A nanobody on a Crp/Fnr family regulator: reading the interface one side chain at a time

Let's start with the surface that the binder covers. The target is a Crp/Fnr family transcriptional regulator from Eubacteriales, and the patch runs from a strand with two aromatic residues, Trp43 and Tyr44, into a loop of Pro45, Lys46, Asp47, Ala48 and Phe49. Close by lie Met52 and two acids, Glu53 and Asp55. So the patch is part greasy, part negatively charged.

The target sequence: MMDIKECTCTVNNHKQCAGRVPVFSSLDGTELSQVVSLIVQKWYPKDAFIFMEGDIPRDFFIVSRGKVKVYGYSPEGREQIMYVLYEGDFFGEGNLVRDKEADICVQAMEDTVLCTIDKDRFRELMIKYPQISLKIMEVLCQRLEKVEAMLRKISPKDVDSRVGMLLLELVQKYGRKENGAVCLELHMSREEMANSIGVTRETVSRKLALLKKAGIIEFLEKRKILILDEAALHDML

The binder is a nanobody, a single antibody domain, numbered here sequentially along its chain.

The starting binder sequence: DVQLQASGGGSVQAGGSLRLSCVASQNISSFQLLGWYRQVPGSQRERVALIQNNRIRYAGSVEGRFTISRDNAKNSIYLQMNNLKPEDSAVYYCRAGDRESYWGQGTQVTVSS

Modelled complex:
Amino acid sequence: MMDIKECTCTVNNHKQCAGRVPVFSSLDGTELSQVVSLIVQKWYPKDAFIFMEGDIPRDFFIVSRGKVKVYGYSPEGREQIMYVLYEGDFFGEGNLVRDKEADICVQAMEDTVLCTIDKDRFRELMIKYPQISLKIMEVLCQRLEKVEAMLRKISPKDVDSRVGMLLLELVQKYGRKENGAVCLELHMSREEMANSIGVTRETVSRKLALLKKAGIIEFLEKRKILILDEAALHDML
Amino acid sequence: DVQLQASGGGSVQAGGSLRLSCVASQNISSFQLLGWYRQVPGSQRERVALIQNNRIRYAGSVEGRFTISRDNAKNSIYLQMNNLKPEDSAVYYCRAGDRESYWGQGTQVTVSS
């Protein structure tokens, strides 16, 4: 019988369990009763897909028990996990305002129970109770911040390598040996240097300052750089 | 209380083929998930192939070489393994899952170079 597939929250009180879900945490008992009436619980054994690339999800999902991974594939075909979602977390929000084919997969990492609400019904709840929308926006901001943090952590080695390779290239073109060191007169602005290697102007300036602090380079007047430790630049490759 | 009986393992030379069978004690059409997993000593059990809601997924390392199938009339799940490699050597377990997962006892596959 399908009606006996329930999560722990159903055993303990649907209203109390729904109130613990962050997106519903501002709702009172009457409001929570309306939300509970729309919930359909679905069971997924470990490794089962909730949806896959190409699907058009029709539900808003809340993890009631267990955990899921949200991932895509790298060009090499490896899984790239973007999020692991735990009890109380939601997903499926991308199709609340549009119908778009998923470009990601959601898969159970262990035996999982999801509370699901039809997306049209959930949109009606969001209009009726705007505080739900605010909680969703809060979570989306947190997810965006995580992605932005990951982008800033794209390997410092890769960025250092690009800056080092650029400097070595410029040394080959414009470097002059002066008193046992290599003097480089720059013909490029910081912005032009940044554009050539795919980083921001601020990043180039910061990396050059770090190289000076490390004793690898020194700044001279009239747009000149003295290369104090060319071997260290080569080690950055 | 579902019982799964796995069979069909054995020894084979690299490039060879084996077919694994798994017979369930009850109707396999009632399960959301059917699959084959494998385990090398000292490692975690890994997914090889799954059937879920008429969709089939394979681990990347076996795609194109292995085929999962089922026969509802015989309550059986199969894994046809072609072009076997030494790294495919493992104990293979069948699985049937819905609320709970049930596992076969395992069948050894050994592929020699």

In the starting model, the binder's first loop places Gln32 and Leu33 near the target's Trp43 and Pro45. Its second loop brings Leu50, Gln52, Arg55 and Arg57 to the stretch from Asp47 to Asp55. Its third loop adds Arg95, which pairs with Asp47, and Arg99, which lies against Lys5 and Trp43. Every structure and every binding effect I describe is computed; none has been measured.

The first design is Gln32→Leu, in the first loop. The glutamine side chain hydrogen-bonds to the backbone of target Trp43. The outcome of Gln32→Leu is a predicted gain in binding to the target, so leucine stays in the working design. Leu32 now rests on Tyr44, Leu33 reaches Ala48, and Arg55 and Arg57 both engage Glu53. A likely reason is that a greasy side chain suits this aromatic neighbor better than a polar one.

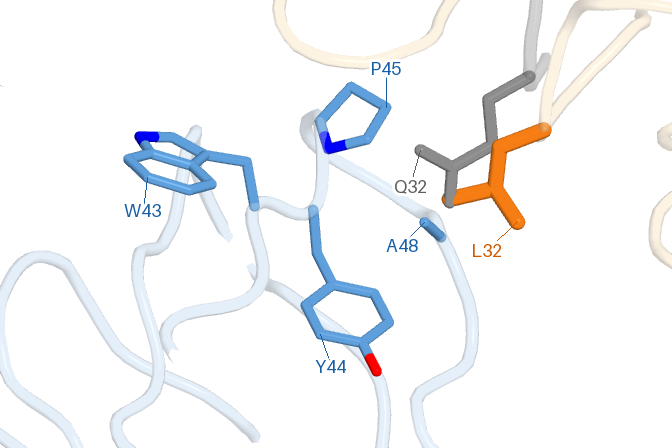
Gln32→Leu, with the old side chain in gray, the new one in orange and target residues Trp43, Tyr44, Pro45 and Ala48 in blue. In every panel, a dashed line is a polar contact in that particular model; some don't hold up in repeat predictions, and the text doesn't count them.

Next, in the second loop, comes Arg55→Lys. The arginine lies on Met52, forms a salt bridge with Asp55 and hydrogen-bonds to the backbone of Glu53. Here's what Arg55→Lys does to this binder: it lowers the predicted affinity. The working design keeps arginine. Lysine holds on to Met52 and the salt bridge but not the hydrogen bond, and that loss probably matters. Leu32 also shifts from Tyr44 to Pro45.

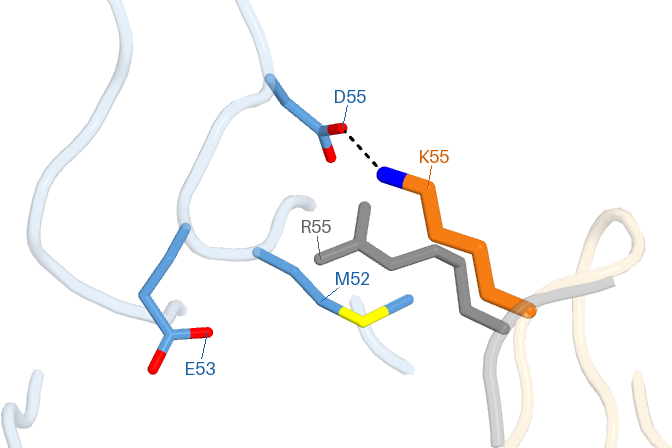
Arg55→Lys beside target residues Met52, Glu53 and Asp55.

Now the third loop, with Asp98→Ser. The aspartate only grazes Trp43, Tyr44 and Pro45. Introducing Asp98→Ser is expected to leave binding to the target intact, and the working design is unchanged. The serine just brushes Pro45, while Leu33 picks up Asp47. Trading one lightly placed polar residue for another seems to cost little.

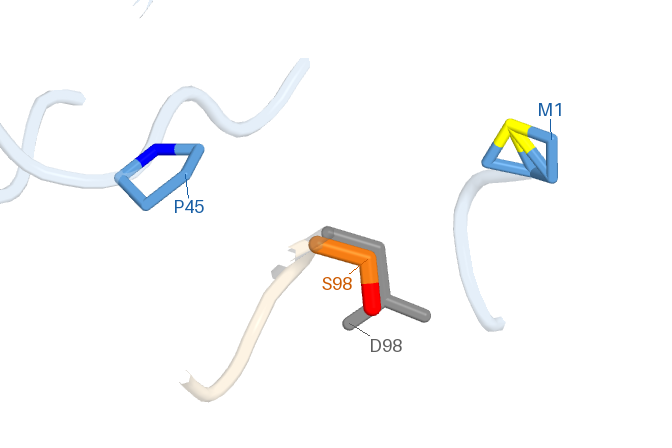
Asp98→Ser beside target residues Met1 and Pro45.

Back in the first loop, the next design is Leu33→Arg. The leucine sits against Ala48. This variant has been compared with the working design, and its predicted binding is judged worse, so leucine remains. The arginine finds Met52 and a salt bridge with Asp55, but the whole binder settles differently. The new charge pair apparently doesn't repay the loss of a greasy contact.

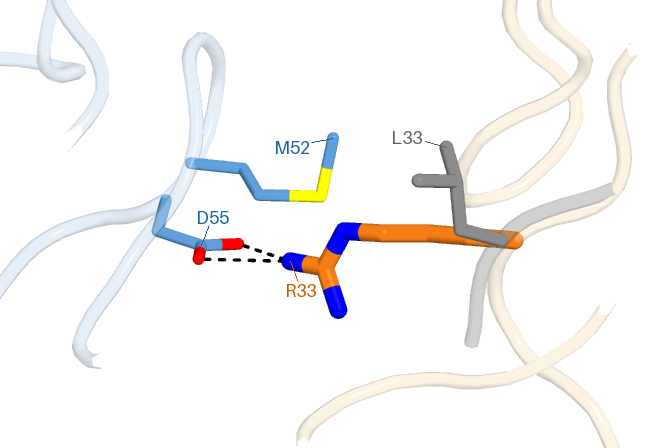
Leu33→Arg, with the old binder laid onto the new pose, beside target residues Met52 and Asp55.

Ser101→Gly is next, at the far end of the third loop, where the serine lightly touches Pro45. The outcome of Ser101→Gly is no real change in predicted binding, and serine stays. Glycine has no lasting contact with the target. Leu33 gains Asp47, while the binder's Arg47 comes near the target's Lys69, a like charge. The old side chain was probably contributing little.

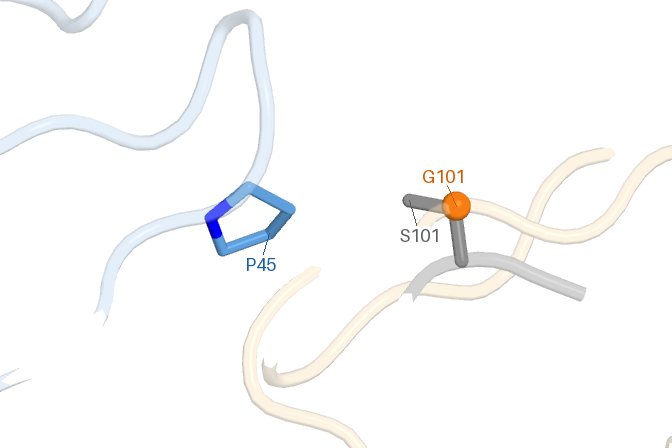
Ser101→Gly beside target residue Pro45.

Leu33 comes up again, this time as Leu33→Thr, with the same leucine resting on Ala48. Here's what Leu33→Thr does to this binder: it lowers the predicted affinity by a large margin. Leucine is retained. The model can't place this variant with confidence, so there are no new contacts to read. Threonine is smaller and more polar, which plausibly leaves the greasy patch poorly covered.

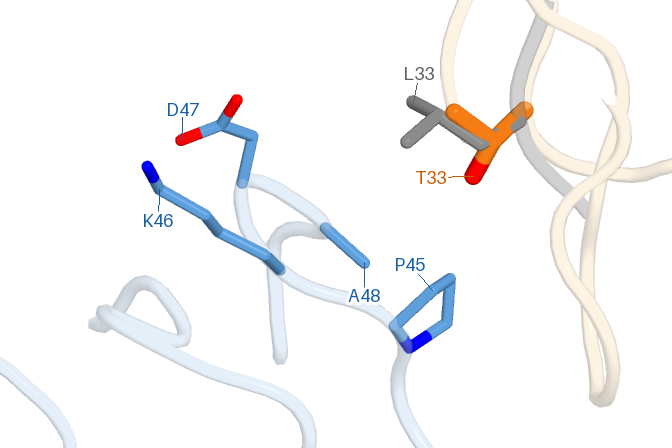
Leu33→Thr, laid onto the earlier design's pose, beside target residues Pro45, Lys46, Asp47 and Ala48.

In the second loop, consider Leu50→Phe. The leucine lies against Asp47. Introducing Leu50→Phe is expected to lower binding to the target severely, and the working design keeps leucine. The phenylalanine turns up against Phe49 instead. Two aromatic rings together sound attractive, so the contact alone doesn't explain the drop; the larger side chain may simply be too bulky here.

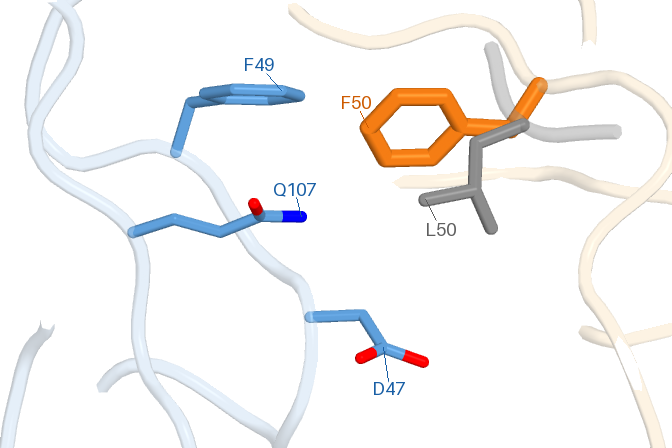
Leu50→Phe beside target residues Asp47, Phe49 and Gln107.

The third loop again, now with Gly97→Val. The glycine just skims Pro45. The Gly97→Val variant is set against the working design, and its predicted binding is judged worse; glycine stays. Valine does make new contacts with Trp43 and Pro45, but the binder shifts, Leu32 leaves Tyr44 and Arg99 leaves Trp43. A branched side chain probably takes up too much room at this spot.

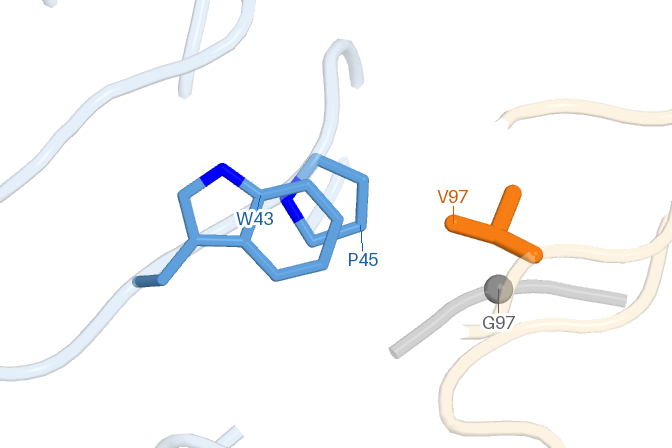
Gly97→Val beside target residues Trp43 and Pro45.

One position along is Asp98→Leu. As before, the aspartate only skims Trp43, Tyr44 and Pro45. The outcome of Asp98→Leu is a large predicted loss of binding, and aspartate is kept. No trustworthy placement comes out of the model. Serine was tolerated here, so the aspartate's charge isn't essential; a bulky, greasy side chain seems to be the problem.

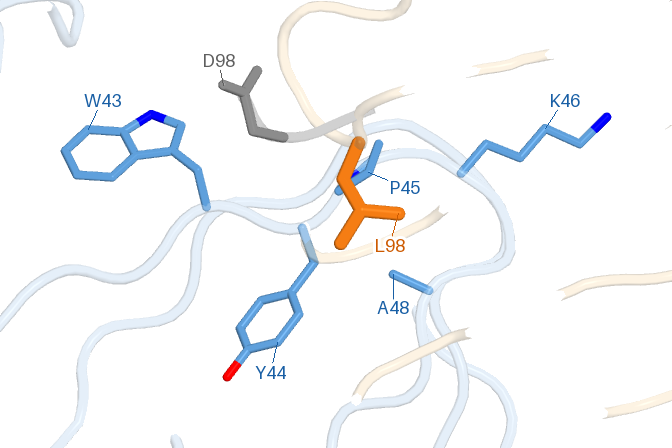
Asp98→Leu, laid onto the earlier design's pose, beside target residues Trp43, Tyr44, Pro45, Lys46 and Ala48.

Arg99→Ser follows. The arginine lies against Trp43. Here's what Arg99→Ser does to this binder: it lowers the predicted affinity, so arginine stays. The serine still touches Trp43, but Arg57 loses its salt bridge with Glu53. Serine offers far less surface and no positive charge to set against the tryptophan ring, a reasonable guess at the cause.

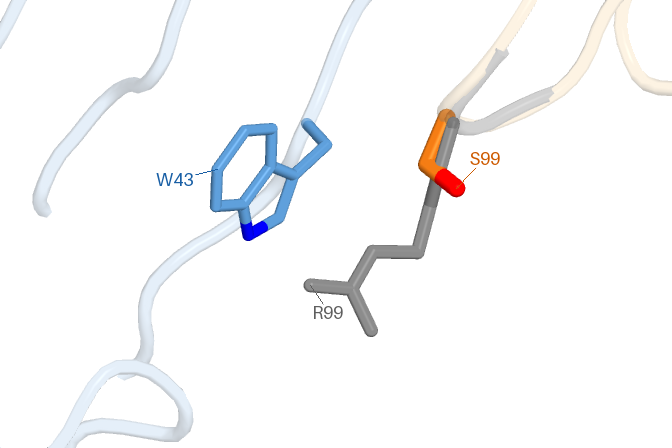
Arg99→Ser, with the old binder laid onto the new pose, beside target residue Trp43.

Then Gly97→Lys, at the glycine that skims Pro45. Introducing Gly97→Lys is expected to lower binding to the target sharply, and the working design holds on to glycine. Again the model gives no dependable placement. A long, charged side chain is probably a poor fit next to a proline.

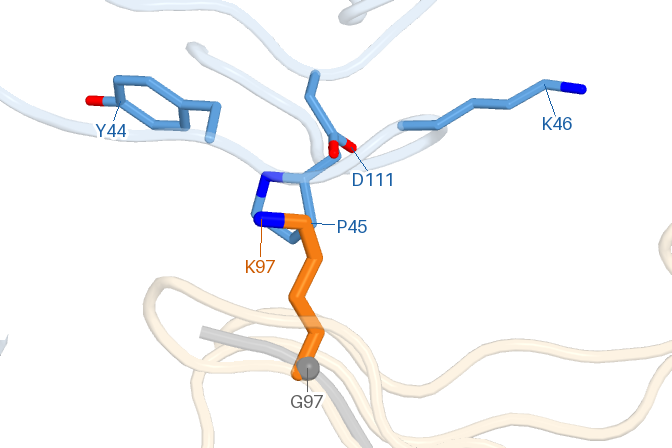
Gly97→Lys, laid onto the earlier design's pose, beside target residues Tyr44, Pro45, Lys46 and Asp111.

Arg99 now takes the opposite charge, in Arg99→Glu. The arginine's partner is still Trp43. Compared with the working design, the Arg99→Glu variant is predicted to bind worse, and arginine remains. The glutamate also lies on Trp43, and Leu32 gains Pro45. With the contact preserved, the lost positive charge is the likelier culprit.

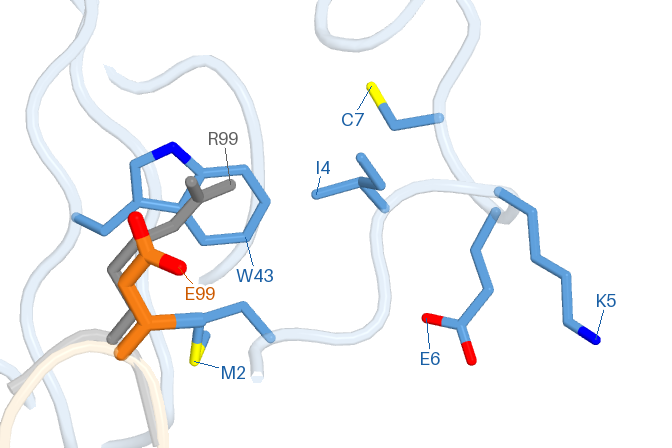
Arg99→Glu beside target residues Met2, Ile4, Lys5, Glu6, Cys7 and Trp43.

Arg55→Tyr returns to the second loop, where the arginine touches Met52, hydrogen-bonds to the backbone of Glu53 and pairs with Asp55. The outcome of Arg55→Tyr is no real change in predicted binding, and arginine is kept. The tyrosine still covers Met52 and hydrogen-bonds to Asp55, while Leu33 gains Asp47. The combination of broad contact and a hydrogen bond may make up for the missing charge.

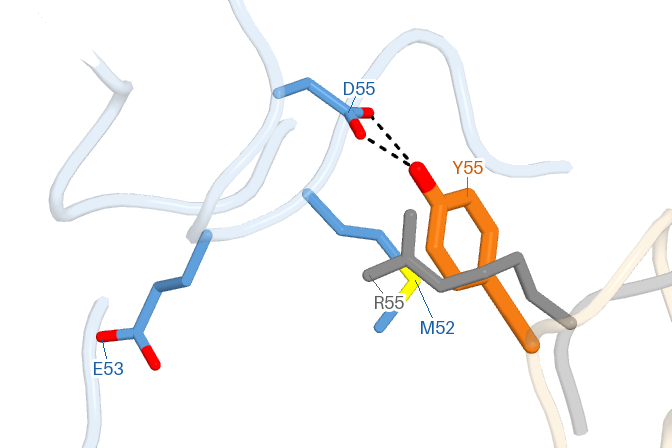
Arg55→Tyr beside target residues Met52, Glu53 and Asp55.

Next is Arg99→Tyr, replacing the arginine on Trp43 with an aromatic residue. Here's what Arg99→Tyr does to this binder: it lowers the predicted affinity by a wide margin. Arginine stays. On paper the tyrosine does well, touching Lys5 and Trp43 and hydrogen-bonding to the backbone of Glu6, and Arg57 gains Tyr73. Leu32, though, loses Tyr44. These contacts don't account for so large a drop.

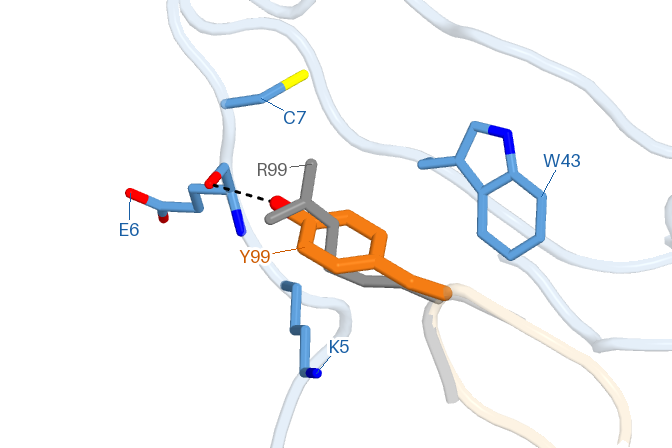
Arg99→Tyr, with the old binder laid onto the new pose, beside target residues Lys5, Glu6, Cys7 and Trp43.

Gly97→Ala puts a single methyl group where the glycine skims Pro45. Introducing Gly97→Ala is expected to raise binding to the target, and alanine joins Leu32 in the working design. Ala97 now sits on Pro45, Leu32 reaches Pro45 too, Leu33 adds Asp47, and Leu50 adds Phe49. Alanine is probably large enough to touch the proline and small enough to fit.

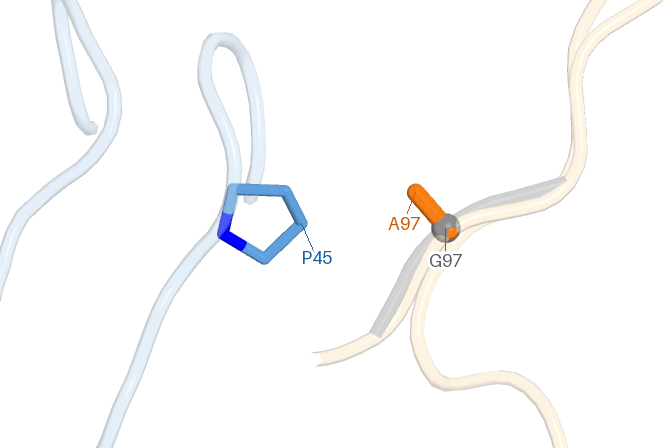
Gly97→Ala, with the old binder laid onto the new pose, beside target residue Pro45.

Leu50→Pro goes into this updated design, where the leucine lies on Phe49. The Leu50→Pro variant is weighed against it, and its predicted binding is judged far worse; leucine stays. The proline makes no lasting contact, the binder shifts, and Leu33 loses Ala48. Proline is rigid and may disturb the loop as well as giving up the leucine's greasy surface.

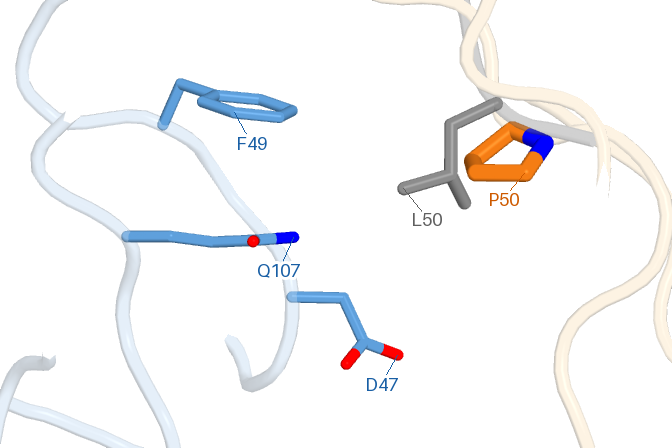
Leu50→Pro beside target residues Asp47, Phe49 and Gln107.

Gln52→Leu is also in the second loop. The glutamine covers Ala48 and Phe49, and its side chain hydrogen-bonds to the backbone of Phe49. The outcome of Gln52→Leu is a large predicted loss of binding, and glutamine is kept. The model offers no reliable placement. Leucine can't make that hydrogen bond, which is the simplest explanation.

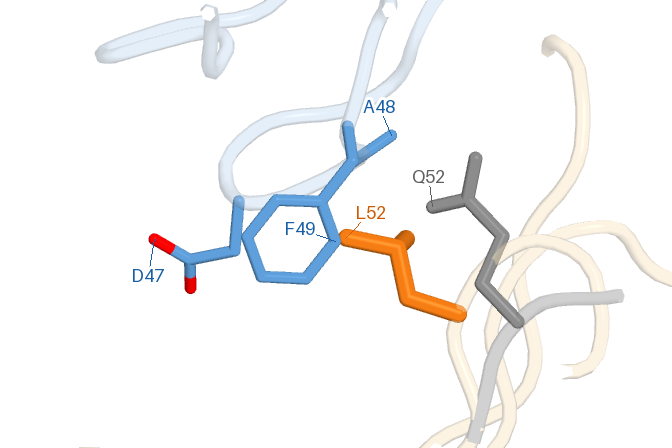
Gln52→Leu, laid onto the earlier design's pose, beside target residues Asp47, Ala48 and Phe49.

The overall best is therefore the starting binder with two replacements, Gln32→Leu and Gly97→Ala. It is predicted to bind far better than the start, though confidence in its modelled interface is only moderate.

The final binder sequence: DVQLQASGGGSVQAGGSLRLSCVASQNISSFLLLGWYRQVPGSQRERVALIQNNRIRYAGSVEGRFTISRDNAKNSIYLQMNNLKPEDSAVYYCRAADRESYWGQGTQVTVSS

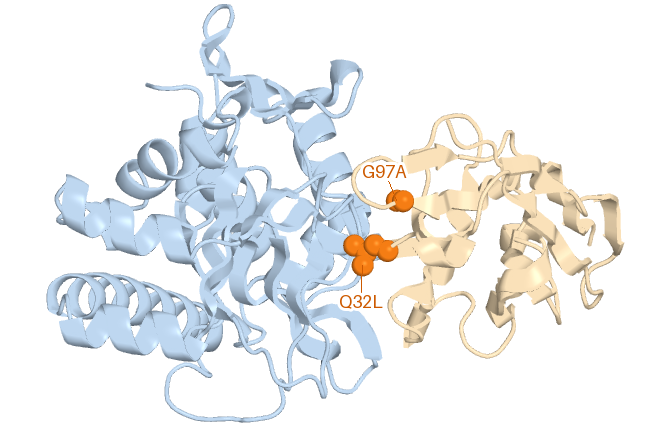
The whole final complex, with the target in pale blue, the binder in pale orange and the side chains that differ from the start as orange spheres.

So what does this target want from a binder? Around Pro45 and Ala48, the predictions favor leucine at binder positions 32 and 33, and a very small residue at 97: alanine does better than glycine, while valine and lysine do worse. Position 98 accepts serine in place of aspartate but not leucine, and 101 accepts glycine. Near Phe49, keep leucine at 50, since phenylalanine and proline both fare badly, and keep glutamine at 52, where a hydrogen bond goes along with the contact. Facing Met52, Glu53 and Asp55, position 55 wants a side chain that covers the methionine and hydrogen-bonds to its neighbors; arginine and tyrosine are about level, and lysine falls short. Against Trp43, arginine at 99 beats serine, glutamate and tyrosine, though the reason is least clear for tyrosine. Arg95, paired with Asp47, and Arg57 look useful in the model, but neither was varied. Above all, be wary of bulk in the third loop and of giving up greasy contacts in the first, and don't assume that a new contact means better binding.